User: The target is the DNA-binding transcriptional regulator BolA from Alphaproteobacteria, and the starting design is a 71-residue minibinder.

Target: MTKSERKNRIEQVIIKFLSPQYISIIDESALHEGHNSAPKGGESHFKIIIKSHQFSGKTRIERERMVQNLLAEEFKSGLHALTMSLDTP

Starting design: GLNENEYDVEVYVRKDGDVYKVDALMESSKGKEFSFHIPKVPYREDIESKAREKIRELLPGSNATIRFIFE

Predicted starting complex, target first:
Amino acid sequence: MTKSERKNRIEQVIIKFLSPQYISIIDESALHEGHNSAPKGGESHFKIIIKSHQFSGKTRIERERMVQNLLAEEFKSGLHALTMSLDTP
Amino acid sequence: GLNENEYDVEVYVRKDGDVYKVDALMESSKGKEFSFHIPKVPYREDIESKAREKIRELLPGSNATIRFIFE
């Protein structure tokens, strides 16, 4: 089992369903560490940048919800927050 | 040498079962767009504070005009 397992799963799902022309996934969990009783296992906070033709004709909130639906299992298993930049190429 | 970025932030709030989901769409005065999603806020009264906290974290030093949209 490699580090960044959630990162890899997110990348694979986005590539499969959105066929992006550009994708960047950044694990920002370290920026939120170091507090109190929170053993983090990491991979709780991500920033993603996606450029995809699949976003064409969709509003910003629709694009966000497309991504949320694709990552539903990650939100159930420990993805606490997601920052997104979702554009057409 | 630059002005601080000004942001317009629209915060969409929807109830999903026993929790609230929060999606903030942010746009700078220079046209930069990004958003964030918080999947689980248990109490309605905590939504504004959690959203403002995240906005402050992502946009330190910026002026943000924030509007909340409850769906």

How does the binder sit?

Expert: Its third strand pairs with a target strand, with backbone hydrogen bonds from binder S35 and H37 to target M84 and L82. Binder Y12, D23 and L25 lie against the target helix carrying R60, I61 and E64, while binder P39 rests on target F75 and H80. No binder here has been made or tested; structures and outcomes alike are predictions.

User: Take the best design so far as the parent each time. Is binding worse or better with the binder mutations A24I/H37E?

Expert: Worse, by prediction. In the parent, A24 grazes target E64, and H37 hydrogen-bonds to target Q68 and leans on F75. The variant has no reliable pose, but a carboxylate plausibly suits that aromatic neighbor poorly.

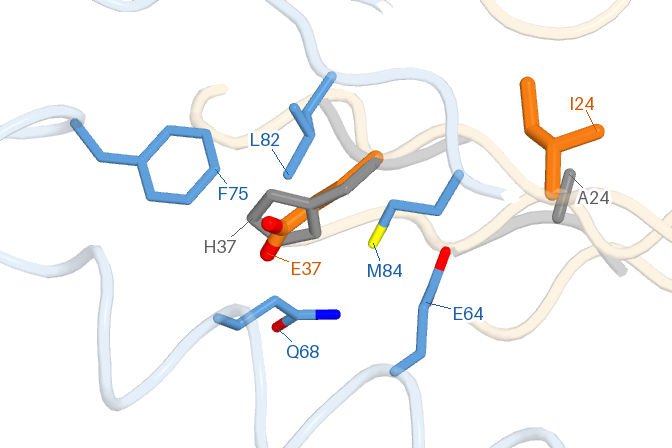
A24I/H37E overlaid on the parent's pose near target E64, Q68 and F75, with old side chains gray, new ones orange and target residues blue. Each close-up shows one of several predicted models, with close polar atoms joined by dashes; the text goes by what most predictions agree on, which may be fewer bonds.

User: Is E33W/S35K affinity-enhancing, affinity-reducing or neutral?

Expert: Strongly affinity-reducing in the model. Binder E33 lies against target R60, and S35 hydrogen-bonds to target E64. The larger replacements may crowd the paired strands, though their placement is too uncertain to tell.

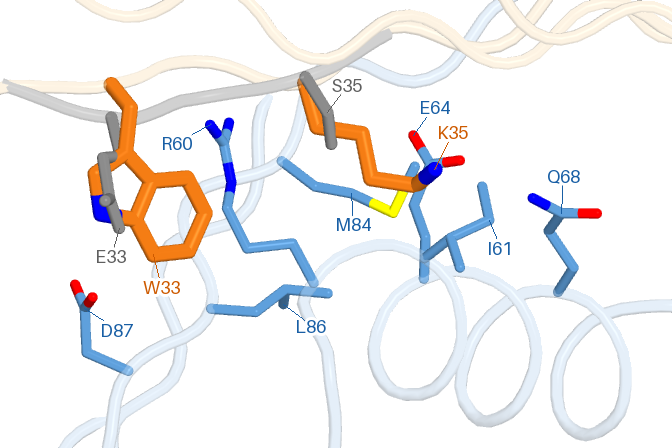
E33W/S35K overlaid on the parent's pose near target R60, E64 and M84.

User: Does binding survive H37K/E57S intact?

Expert: No, it is predicted to weaken sharply, with no dependable pose. The mutations remove the side chains that hydrogen-bond to target Q68 and H32, and either loss could matter.

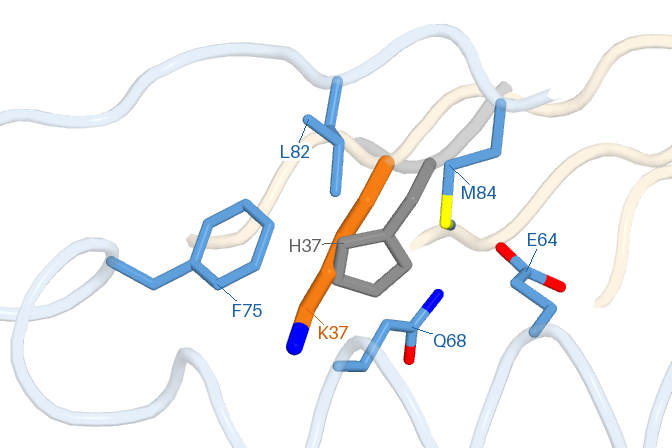
H37K beside target Q68, F75 and L82.

User: What affinity change is expected for I38N?

Expert: None to speak of is predicted. Binder I38 only brushes target H80, and asparagine finds no lasting partner. Binder R14 and F36 gain contact with target R65 and A81, without evident benefit, so the starting design remains the parent.

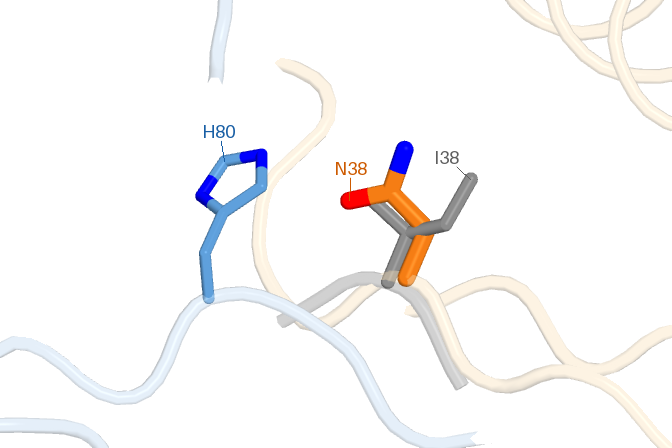
I38N beside target H80.

User: Would F34L/H37F hurt how this binder sticks?

Expert: No, it is predicted to help, and this becomes the parent. Binder L34 keeps the backbone hydrogen bond to target R60 and adds packing against T83. Binder F37 gives up histidine's hydrogen bond to target Q68 but still sits against Q68 and F75 and pairs with L82. A nonpolar ring may suit this patch, though neither mutation is isolated. Elsewhere, binder D23 gains a salt bridge to target R65, and binder Y12 leaves target I61.

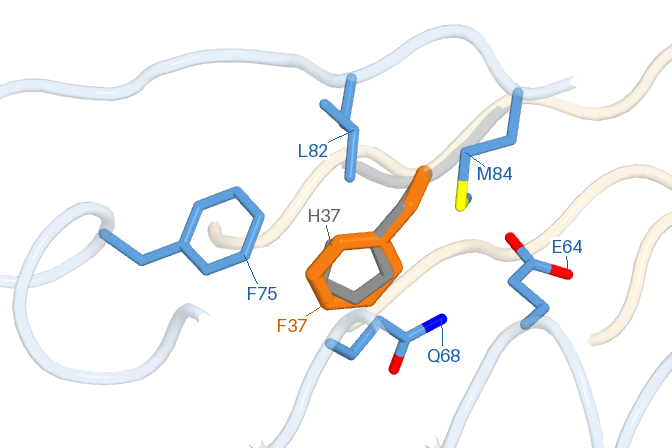
H37F among target Q68, F75 and L82.

User: Does K21Q raise, lower or preserve binding?

Expert: It preserves predicted binding. Neither side chain at this second-strand position steadily touches the target, and the parent keeps K21.

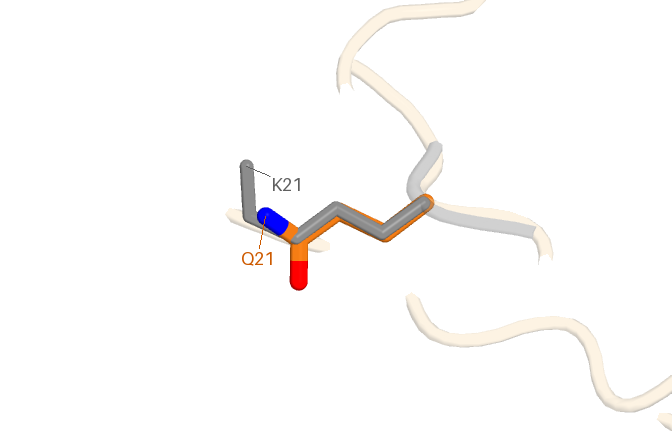
K21Q, with no target residue near enough to draw.

User: Is binding worse or better with L34H/F37W?

Expert: Worse, as modelled. Binder H34 loses the contacts with target R60 and T83. Binder W37 reaches further, touching target V67 and M84, but drops the backbone hydrogen bond to L82. Broader packing may not repay the lost backbone bonds.

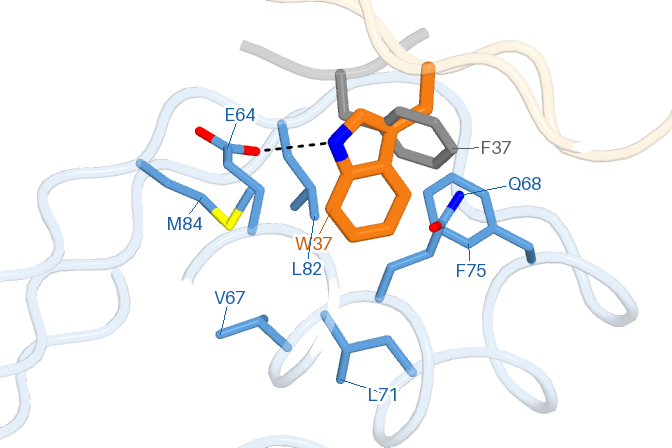
F37W among target V67, Q68, F75, L82 and M84.

User: How would you classify L25W/S35V?

Expert: As strongly affinity-reducing, by prediction. Binder L25 nestles against target R60 and I61, and the S35 hydroxyl bonds to the backbone of target M84. Valine lacks that hydroxyl and tryptophan may be too bulky, but no trustworthy pose emerges to separate these explanations.

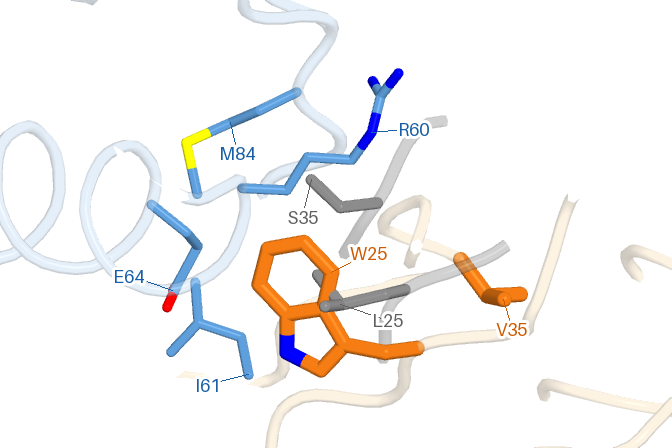
L25W/S35V beside target R60, I61, E64 and M84.

User: Does binding survive F37P intact?

Expert: No, computed binding weakens greatly and the pose becomes uncertain. Proline removes the ring lying against target Q68 and F75. It also has no backbone NH, which probably disrupts pairing with target L82.

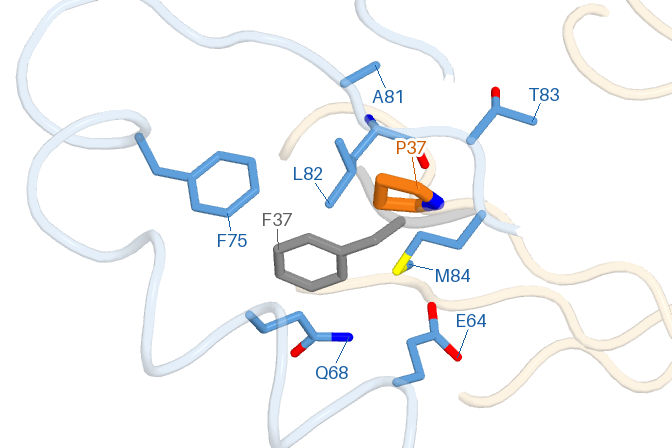
F37P overlaid on the parent's pose near target Q68, F75 and L82.

User: What is the expected affinity change for S35V/F37P?

Expert: A large predicted decrease, with no convincing placement. Both residues that pair with target M84 and L82 change. Proline alone is already very damaging, so this says little about valine.

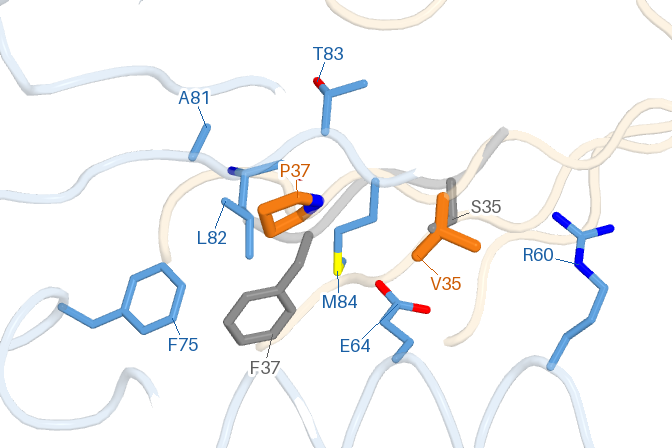
S35V/F37P overlaid on the parent's pose near target F75, L82 and M84.

User: Would E27S/F37M hurt binding?

Expert: Yes, it's predicted to hurt. Binder position 27 only skims target R60 either way. Binder M37 still meets target Q68 and F75 and adds N69 and A72, but the pose shifts and the backbone bond to L82 disappears. A flexible chain may anchor the strand less well than a ring.

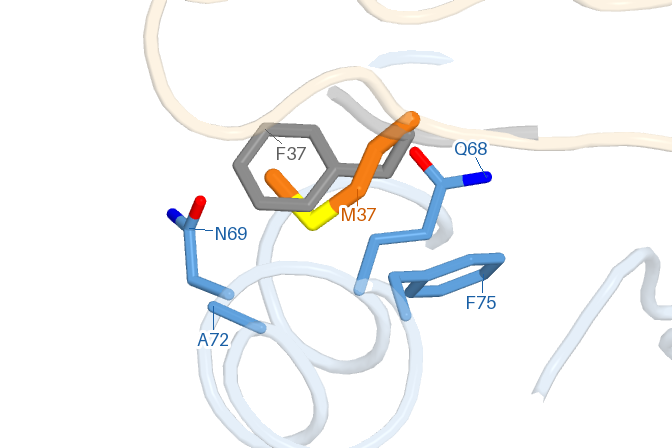
F37M near target Q68, N69, A72 and F75, with the parent overlaid on the new pose.

User: Does F36L/F70E raise, lower or preserve binding?

Expert: It raises predicted binding, and both mutations carry forward. Binder position 36 touches the target strand lightly before and after, and position 70 has no stable target contact. The benefit may be indirect: binder K54 gains a hydrogen bond to target H45, and binder S35 gains one to target R60 while losing its side-chain bond to M84. Neither mutation can take sole credit.

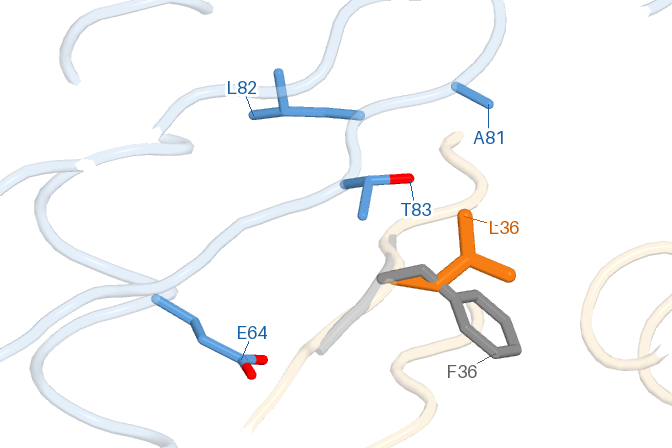
F36L beside target A81, L82 and T83.

User: Is binding worse or better with E33Q?

Expert: Neither; it is essentially unchanged in the model, so E33 stays. Glutamine still lies against target R60. Losing the salt bridge there may be offset by relieving repulsion from target D87.

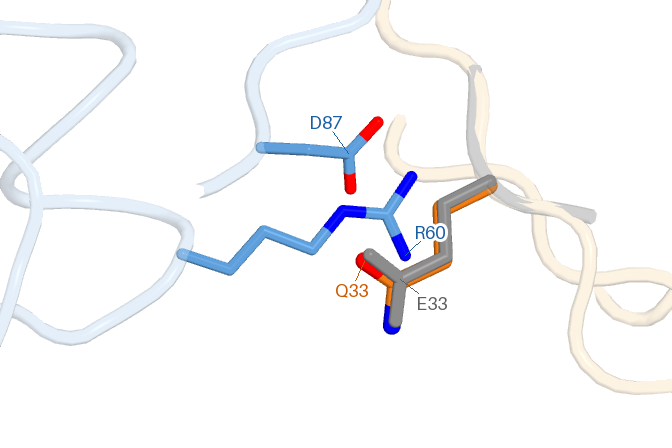
E33Q beside target R60 and D87.

User: Is E71I affinity-enhancing, affinity-reducing or neutral?

Expert: Affinity-enhancing, by prediction, and it joins the parent. The binder's last residue loses its salt bridge to target R65, and isoleucine makes no lasting contact. Binder R14 and D23 also lose packing against target R65 and I61. The contacts don't explain this gain.

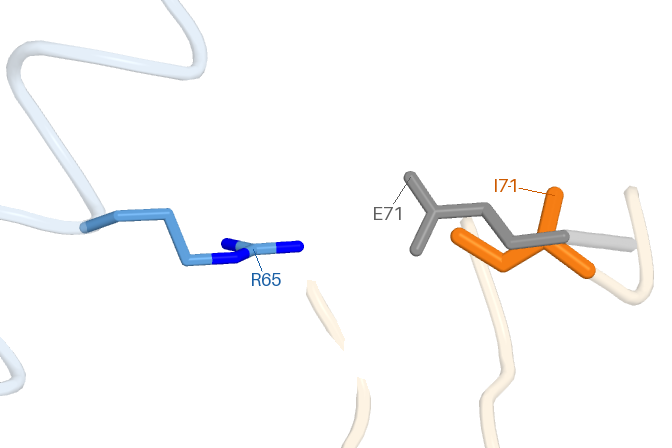
E71I beside target R65.

User: Does binding survive L34F/L36F intact?

Expert: No, it is predicted to weaken markedly. With both phenylalanines restored, binder position 34 keeps its backbone bond to target R60 but stops packing against T83. Binder S35 loses its hydrogen bond to target R60 and its packing against M84. The leucines may let this strand seat more closely.

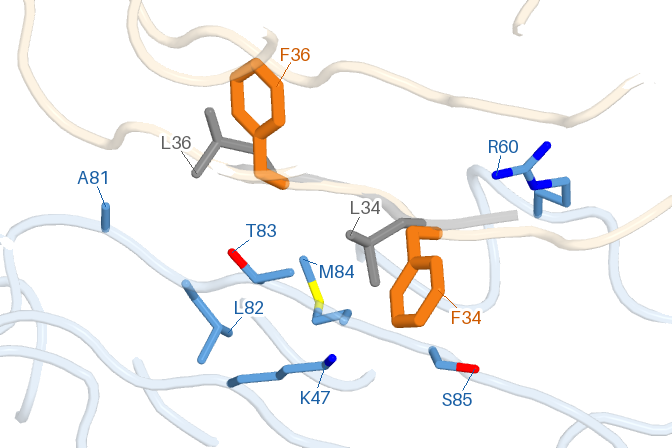
L34F/L36F near target R60, L82, T83 and M84.

User: What affinity change is expected for L36F/F37P?

Expert: A steep computed decrease, leaving no credible pose. Binder L36 has only glancing contacts, whereas F37 holds target Q68, F75 and L82. Judging from F37P alone, proline could account for the loss.

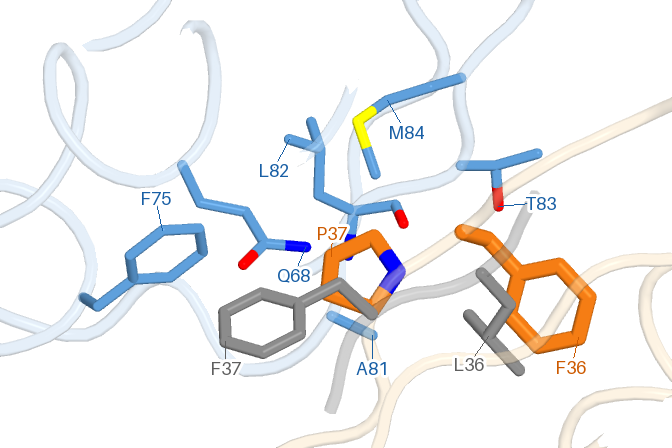
L36F/F37P overlaid on the parent's pose near target Q68, F75, L82 and T83.

User: Would L36Y hurt how the binder sticks?

Expert: Yes, it's predicted to hurt badly. Tyrosine presses against target A81, L82 and T83, which leucine only brushes. However, binder K54 loses its hydrogen bond to target H45, and binder E57 its packing against target H32. The bulky ring may displace the binder helix carrying those two residues.

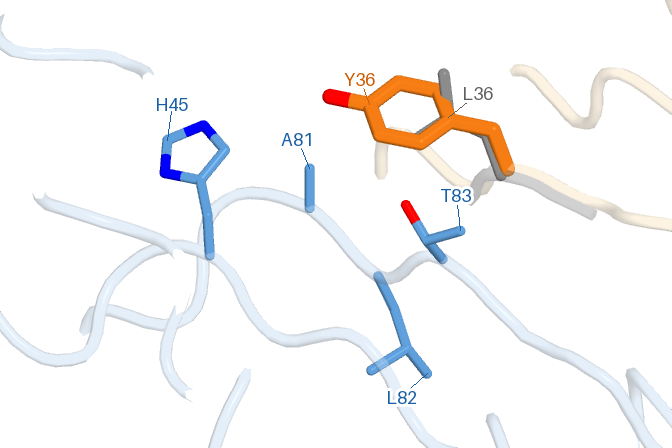
L36Y among target H45, A81, L82 and T83.

User: Does F37N/L58F raise, lower or preserve binding?

Expert: It lowers predicted binding severely. A small polar side chain replaces the ring against target F75, and a larger one replaces the helix leucine resting on target T83. Lost packing and crowding are both plausible, but the pose is unresolved.

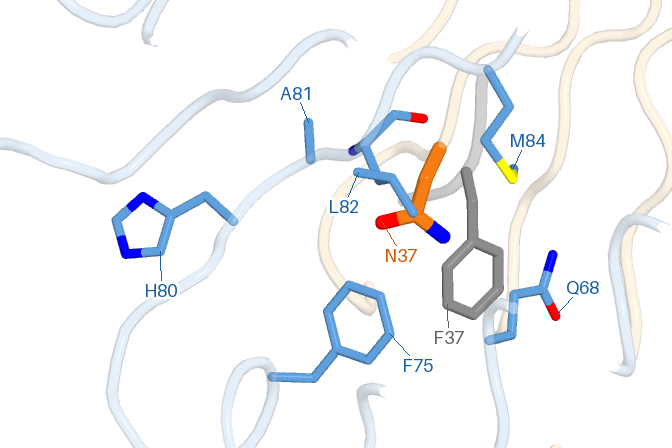
F37N overlaid on the parent's pose near target Q68, F75 and L82.

User: Which design comes out best overall?

Expert: The one carrying F34L/F36L/H37F/F70E/E71I. It is predicted to bind far better than the start, and its interface is modelled with confidence.

Final design: GLNENEYDVEVYVRKDGDVYKVDALMESSKGKELSLFIPKVPYREDIESKAREKIRELLPGSNATIRFIEI

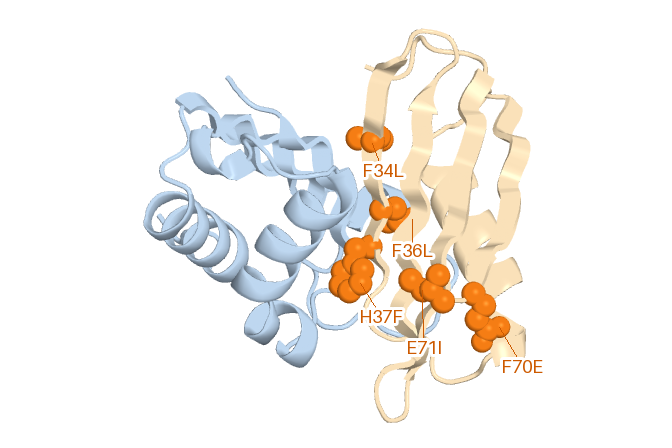
The final complex, with the target pale blue, the binder pale orange and side chains that differ from the start as orange spheres.

User: What does this target want from a binder?

Expert: The predictions favor a strand that pairs with target M84 and L82 through binder positions 35 and 37. They favor phenylalanine at 37 against target Q68 and F75, a small serine at 35 bonding to target R60 and E64, and leucines at 34 and 36. Most of these preferences rest on paired mutations, so individual contributions are uncertain.

Around that strand, the best design keeps L25 against the target helix and an acidic D23 reaching target R65 and Q68. Its own helix offers polar K54 and E57 to target H45 and H32, and nonpolar L58 to target T83. Isoleucine is preferred to glutamate at binder position 71, for reasons that are unclear.

The predictions argue most directly against proline at binder position 37 and tyrosine at 36. Less directly, they disfavor charged or small polar residues, tryptophan or methionine at 37, and extra bulk at 25 or along 33 to 36. Above all, they discourage adding side-chain contact at the expense of the strand pairing or the binder helix's hold on the target.